# Fitting a nanobody to an Enterobacterales plasmid stabilization protein

A surface that mixes hydrophobic side chains with acidic and basic ones is awkward to bind. Covering the greasy parts is favorable, but stripping water from the neighboring charges costs energy unless the binder offers them suitable partners. That is the problem here, where the target is a plasmid stabilization protein from Enterobacterales and the binder is a 123-residue nanobody. Every structure and binding effect below is predicted by computation, not measured.

Target sequence: MVASAVVFIYSDTAKMTMQTIAYFLRSHQIEPRPVLEKILDEFEEKTRVFSAGSPICAELLALGCAKYRECNTADGYRVLYSINDKEKVIYVHAVLSQRQNIANLLFNRILEWQR

Starting nanobody: DVQLVESGGGLVQPGGSLRLSCAASGFTLNDYGMGWFRQAPGKEREFIGGIDFGSDTYYYAVSVKGRFTISRDNSKNTLYLQMNSLRPEDTAVYYCAAFEGKYPQWLGDELYWGQGTLVTVSS

Folding the sequences together gives this model.
């Protein structure tokens, strides 16, 4: 299906947010690996086919940033990402549950602010 | 039996380049996810980049993007790490790893490791 190589770059924030999800799942006696694999499989498959197919993140757009897109997965997770068209690279910035607030991440300076 | 043997490490000056090799035996390289990690003295092991099994999907850490390039040669069952524009902070033991699951770089799963090869970038 996909004819060309795709590069994903996961930020330190993305790693930290996935670890937070893993911690929450473990505290509820749920093995995190199958859950996180499903999130990433769905996200990477969607963005590999059509990287600009997800909407711009509404919370960040309201703050004047149109850089970040939000991929919503079937199980209620959100993957915040951006695209570098020149390098054909997808930057993954955060993986969040539906209850996590993107504005809260920005306020705490977990996300890199770029316009 | 899965075996990974790294080679190509050495002493290099800042701004220089090195190419590391990871020869795999006991499995077909395309059947496993493959990656490079490094460990500087006194630090935890750090994911550098990798490639998913059976795909053209590459992963890189932000710290090395644009300087390091991963490639593979399936006919030689070998994974490569081309390191350019080396800096003193790149000094570390570099490890090749293979993993049976997906995304072990983020999930902390069991990996098959090579013995490591030392890269020293002197300032």

Residues are numbered sequentially along each chain, not by an antibody scheme. Each variant is built on, and compared with, the best design so far.

## 1. Positions 58, 102 and 104

This variant has tryptophan in place of Tyr58 in CDR2, plus glutamate in place of Lys102 and glutamine in place of Pro104 in CDR3. The starting design cannot be placed reliably on the target, so the old residues' contacts are unknown. Computed binding goes down. The variant's placement is also uncertain, leaving no structural explanation, and the changes are dropped.

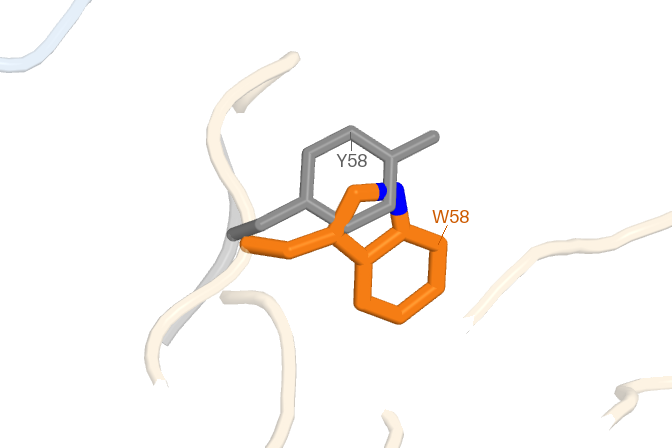
Tryptophan (orange) in place of Tyr58 (gray), with the old binder overlaid on the new pose and no target residue (blue in other close-ups) near enough to draw. These views use one predicted model apiece and draw its polar contacts as dashes; the text goes by what most predictions agree on, which may be fewer bonds.

## 2. Positions 106 and 111

CDR3 gets leucine in place of Trp106 and alanine in place of Leu111, again with no known contacts beforehand. Computed binding goes up, making this the best design so far. A defined complex emerges, with Leu106 against the target's helical Met18, Leu36 and Leu40, while Ala111 makes no lasting contact. Leucine probably fits this hydrophobic patch better than bulky tryptophan, though neither change is tested alone.

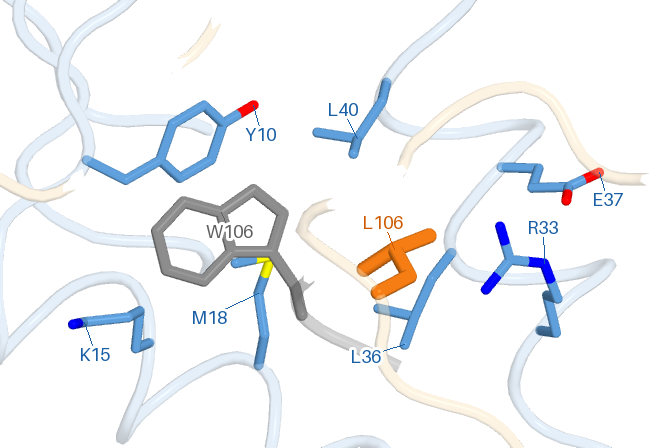
Leucine in place of Trp106, with target residues including Met18, Leu36 and Leu40.

## 3. Positions 106 and 107

Next come tyrosine in place of Leu106, which sits on that patch, and lysine in place of Leu107, which grazes target Arg33. Computed binding falls sharply, so both leucines stay. The model no longer settles on a binding mode. A larger, more polar ring on the patch could be responsible, as could a positive charge near Arg33.

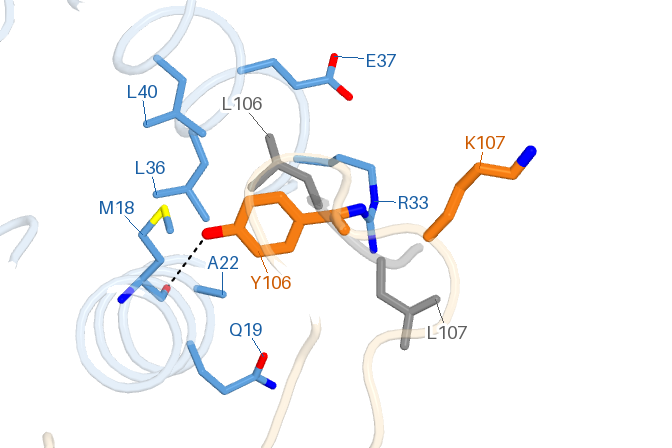
Tyrosine in place of Leu106 and lysine in place of Leu107, near target Met18, Arg33, Leu36 and Leu40.

## 4. Position 52

The single change is lysine in place of Asp52, a CDR2 residue lying close to target Glu44. Computed binding goes up by a large margin, and the change is kept. Lys52 forms a salt bridge with Glu44, although binder Thr57 loses its hydrogen bond to target Arg48. Turning repulsion between two acids into attraction likely outweighs that loss.

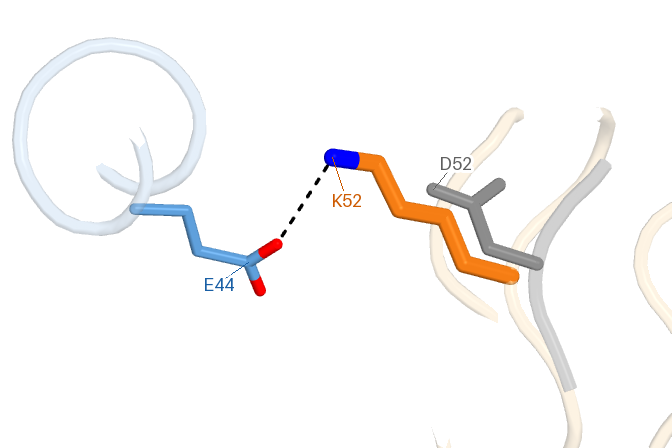
Lysine in place of Asp52, beside target Glu44.

## 5. Position 103, lysine

Here CDR3 carries lysine in place of Tyr103. The tyrosine lies across Glu37, Leu40 and Asp41 on a target helix, hydrogen bonding to both the backbone and side chain of Asp41. The result is a steep drop in computed binding.

Lys103 forms salt bridges with target Asp41 and Glu44, and binder Gln105 gains a hydrogen bond to Glu44, but Lys52 loses its own bridge. The new ion pairs apparently cannot repay that loss along with the tyrosine's packing and hydrogen bonds. Tyr103 stays.

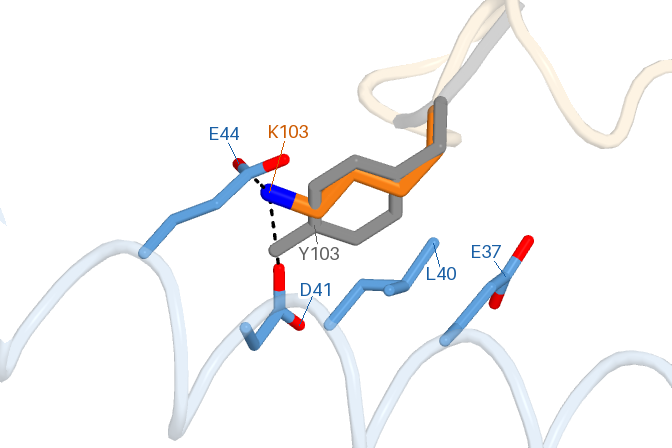
Lysine in place of Tyr103, with target Glu37, Leu40, Asp41 and Glu44.

## 6. Position 103, valine

This variant puts valine in place of Tyr103, against the same stretch of helix. Computed binding goes far down, and no dependable complex is predicted. Valine is short and has no hydroxyl, which suggests that hydrophobic character alone is not enough here. The change is discarded.

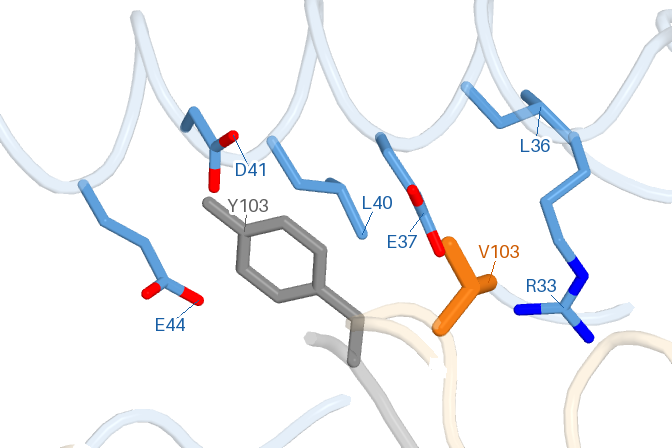
Valine in place of Tyr103, with target residues including Glu37, Leu40 and Asp41.

## 7. Position 58

CDR2 takes threonine in place of Tyr58, which rests on target Ala5 and pairs its backbone with Val6 and Phe8 of a target strand. Computed binding is essentially unchanged, and the tyrosine is retained. Thr58 keeps the pairing but loses the Ala5 contact, and binder Asp56 loses a backbone hydrogen bond to Val6. Position 58 seems to contribute mainly through its backbone.

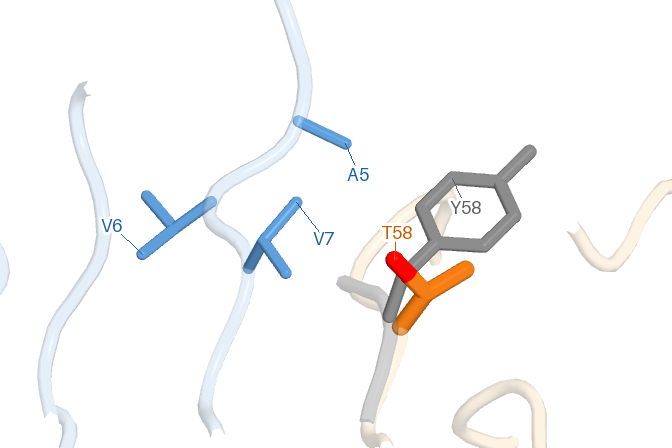
Threonine in place of Tyr58, alongside target Ala5, Val6 and Val7.

## 8. Positions 52, 58 and 108

Three changes arrive together: serine in place of Lys52, the partner of target Glu44; phenylalanine in place of Tyr58, on the target strand; and leucine in place of Gly108, which skims target Arg33. Computed binding goes down, and none is kept.

Ser52 has no stable contact, and Phe58 holds only the backbone bond to target Phe8. Leu108 settles against target Pro32 and Arg33, while Leu106 trades its contacts with Arg33 and Glu37 for Met18. Given variant 4, the missing salt bridge is a likely contributor.

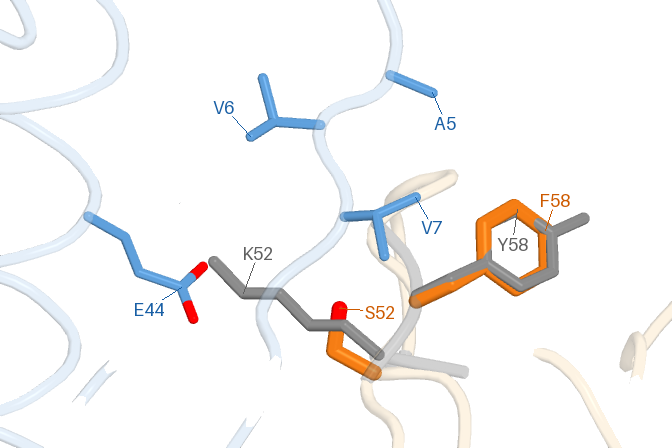
Phenylalanine in place of Tyr58 and serine in place of Lys52, with target Ala5, Val6, Val7 and Glu44.

## 9. Positions 52, 103 and 106

This one combines threonine in place of Lys52, glutamate in place of Tyr103 and valine in place of Leu106. Between them, the old residues grip the target helix from Arg33 to Glu44. Computed binding plunges, and the variant is set aside without a credible docked structure. Plausible causes are the lost salt bridge, an acid facing acidic neighbors and a shorter reach into the hydrophobic patch.

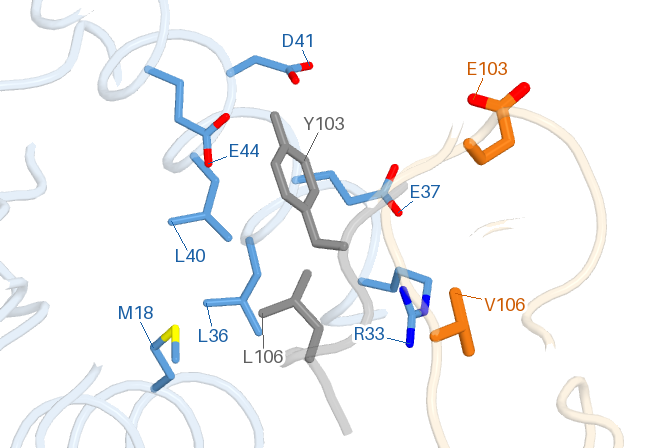
Valine in place of Leu106 and glutamate in place of Tyr103, overlaid on the earlier pose near target Met18, Leu36, Leu40 and Asp41.

## 10. Position 101

The change is arginine in place of Gly101, a CDR3 residue in glancing contact with target Arg33 and Glu37. Computed binding goes down heavily, and the binder's position becomes uncertain. There may be no room for a long side chain, or Arg33 may repel it, or the loop may need glycine's flexibility. Gly101 stays.

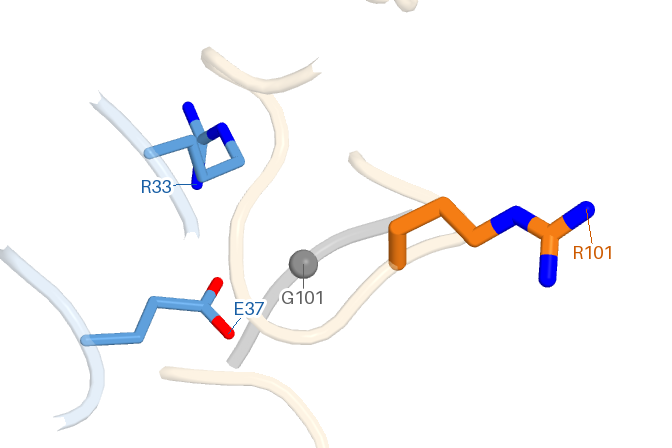
Arginine in place of Gly101, overlaid on the earlier pose beside target Arg33 and Glu37.

## 11. Positions 102, 103 and 105

CDR3 receives asparagine in place of Lys102, histidine in place of Tyr103 and proline in place of Gln105. Next to the helix-bound tyrosine, Lys102 makes a salt bridge with target Asp41 and a backbone hydrogen bond to Glu37. Gln105 leans on target Tyr10 and hydrogen bonds to it. A large fall in computed binding follows, so all three revert.

His103 still covers the helix and bonds to Asp41 and Glu44, but Asn102 and Pro105 hardly reach the target. Binder Lys65 also loses its salt bridge to target Glu87. Such losses probably outweigh gains like a bridge from Lys52 to Asp41.

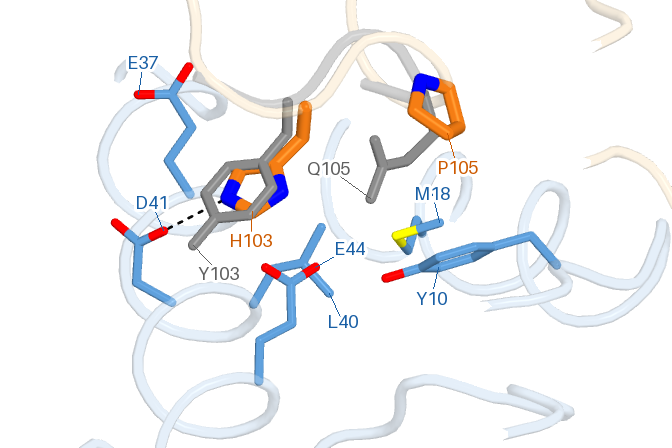
Histidine in place of Tyr103 and proline in place of Gln105, near target Tyr10, Leu40, Asp41 and Glu44.

## 12. Positions 53, 99 and 108

This variant has lysine in place of Phe53, asparagine in place of Phe99 and lysine in place of Gly108. Phe53, in CDR2, has no persistent contact, and the two CDR3 residues only brush target Arg33. Computed binding rises, giving a new best design so far.

Asn99 hydrogen bonds to Arg33, while neither new lysine engages the target steadily. Binder Lys102, Leu106 and Leu107 gain packing on target Glu37, Met18 and Pro32, respectively, although Leu106 loses its backbone bond to Arg33. CDR3 may be seated better overall, but no single change can take the credit.

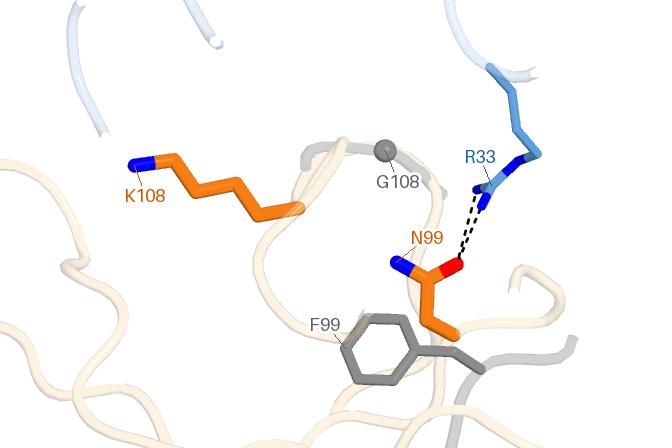
Asparagine in place of Phe99 and lysine in place of Gly108, with target Arg33.

## 13. Positions 56 and 103

Now there is leucine in place of Asp56, which lightly touches target Ala5 and Val6, and isoleucine in place of Tyr103, on the helix. Computed binding drops a long way, and both are rejected. Leu56 gains packing on Ala5 and a backbone bond to Val6. However, Ile103 contacts only target Glu37 and Leu40, and binder Gln105 lets go of target Tyr10. Losing the tyrosine is the likelier cause, as in variants 5 and 6.

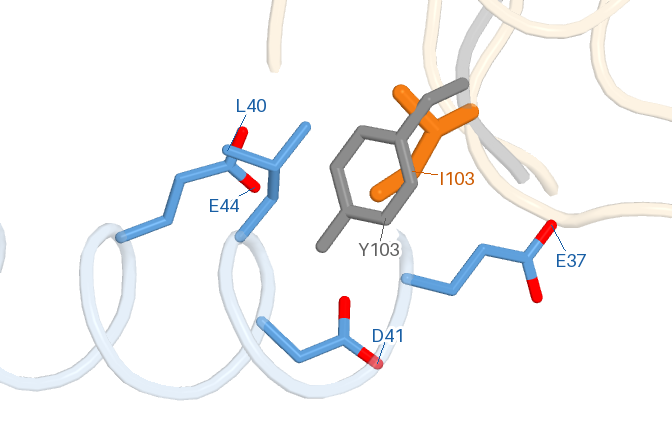
Isoleucine in place of Tyr103, with target Glu37, Leu40, Asp41 and Glu44.

## 14. Position 59, phenylalanine

CDR2 gets phenylalanine in place of Tyr59, which nestles against target Phe8, Tyr10 and Glu44 and hydrogen bonds to that glutamate. Computed binding holds about level, and Tyr59 remains. Phe59 gives up Glu44 but keeps both aromatic neighbors, so the hydroxyl appears dispensable.

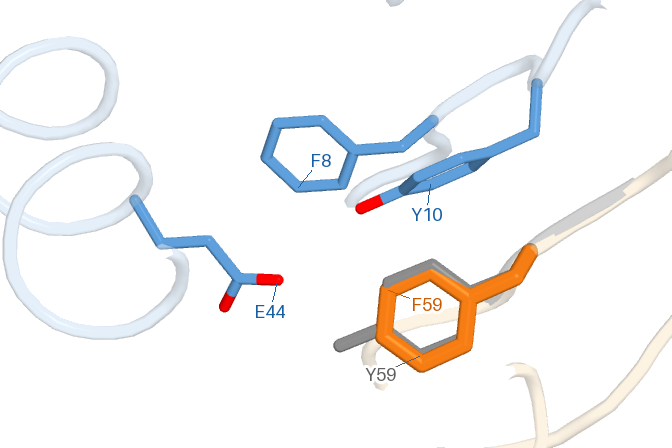
Phenylalanine in place of Tyr59, with target Phe8, Tyr10 and Glu44.

## 15. Position 59, glutamate

The same site, among target Phe8, Tyr10 and Glu44, now has glutamate in place of Tyr59. Computed binding goes down sharply, and the change is dropped. The aromatic packing disappears, Glu59 sits near the like-charged target Glu44, and the binder shifts, breaking the backbone bond from Tyr58 to target Val6. Read with variant 14, this suggests the site favors a ring and tolerates an acid poorly.

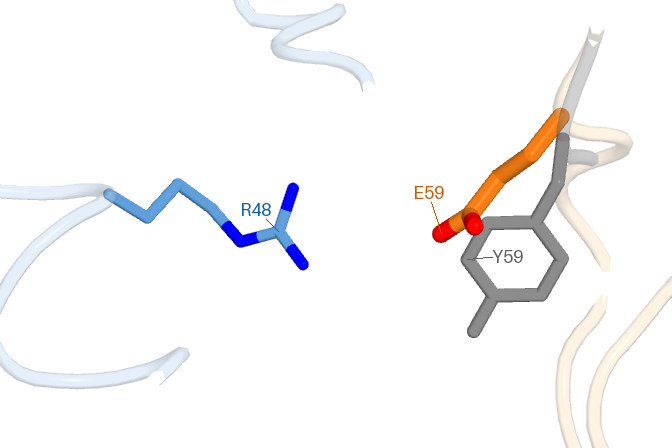
Glutamate in place of Tyr59, with the old binder overlaid on the new pose and target Arg48 drawn.

## 16. Positions 58 and 107

This variant pairs leucine in place of Tyr58, on the target strand, with phenylalanine in place of Leu107, which contacts target Pro32, Arg33 and Leu36. Computed binding hardly moves, and neither is adopted. Both positions keep their contacts, with Leu58 adding target Val7 and Phe107 adding target Arg26. Binder Asp109 loses its salt bridge to Arg26, which may cancel the extra packing.

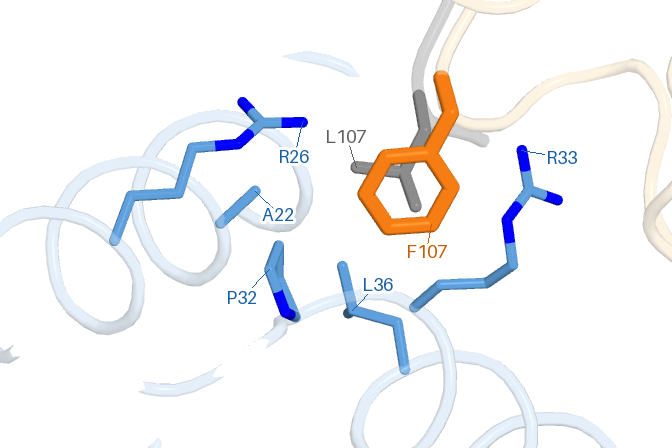
Phenylalanine in place of Leu107, among target Ala22, Arg26, Pro32, Arg33 and Leu36.

## 17. Positions 59, 103 and 106

The changes are phenylalanine in place of Tyr59, leucine in place of Tyr103 and phenylalanine in place of Leu106. The old residues cover the target's aromatic pair, acidic helix face and hydrophobic patch, respectively. Computed binding falls steeply, no trustworthy arrangement remains, and the variant is discarded. Since Phe59 alone is neutral, suspicion falls on the CDR3 changes.

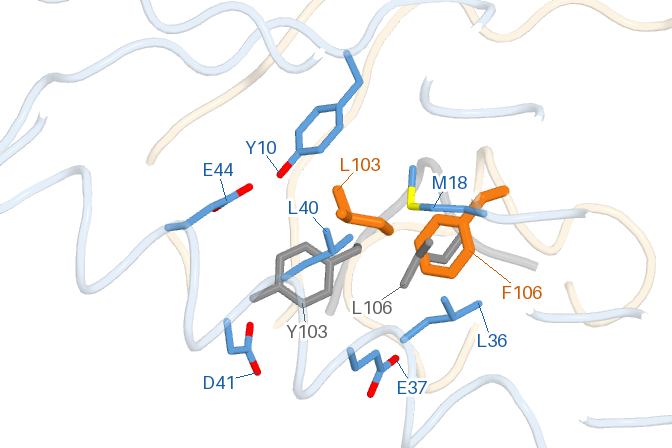
Leucine in place of Tyr103 and phenylalanine in place of Leu106, near target Met18, Leu36, Leu40 and Asp41.

## 18. Positions 56 and 99

Here the binder has alanine in place of Asp56, at the fringe of target Ala5 and Val6, and histidine in place of Asn99, which bonds to target Arg33. There is no appreciable change in computed binding, so neither is carried forward. Ala56 stays peripheral and His99 makes no steady contact, suggesting that the Asn99 hydrogen bond is not essential.

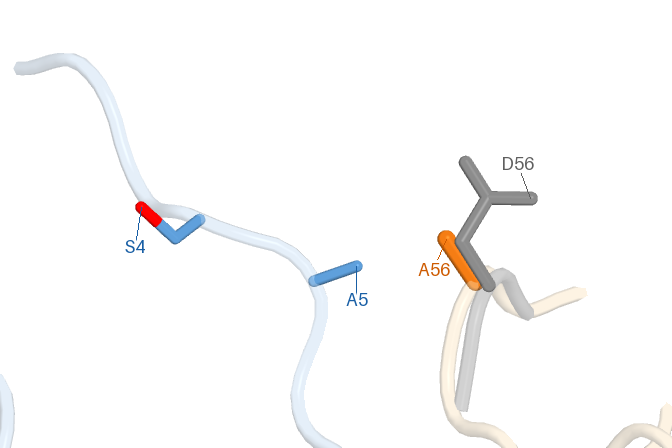
Alanine in place of Asp56, beside target Ser4 and Ala5.

## What this target wants from a binder

The best design overall is variant 12, with computed binding far above the start. It carries Lys52, Lys53, Asn99, Leu106, Lys108 and Ala111.

Final sequence: DVQLVESGGGLVQPGGSLRLSCAASGFTLNDYGMGWFRQAPGKEREFIGGIKKGSDTYYYAVSVKGRFTISRDNSKNTLYLQMNSLRPEDTAVYYCAANEGKYPQLLKDEAYWGQGTLVTVSS

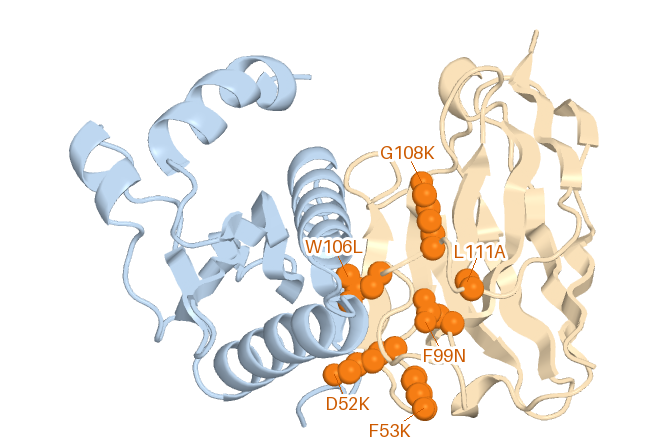
The final complex, with the target pale blue, the binder pale orange and side chains that differ from the start as orange spheres.

The predictions favor a binder that holds both a strand and the helical surface. Binder residues 58, 60 and 62 pair their backbones with target Val6, Phe8 and Tyr10. Position 58 accepts tyrosine, threonine or leucine, while 59 does best with an aromatic ring. Framework Phe47 and Lys65 add contacts to target Lys15 and Glu87, respectively.

On the helices, the clearest predicted preferences are a positive side chain at 52, facing target Glu44, and tyrosine at 103, supplying both packing and hydrogen bonds. Leucine at 106 appears to suit the hydrophobic patch, although its alternatives all come with other changes. Around these, binder Lys102 pairs with Asp41, Gln105 meets Tyr10, Leu107 extends the packing, and Asp109 and Glu110 pair with target arginines.

The predictions argue against acids at 52 or 59, arginine at 101, and trading Tyr103 for a charged or aliphatic side chain. They also suggest weighing any new contact against what it displaces, since added packing or salt bridges need not raise computed binding.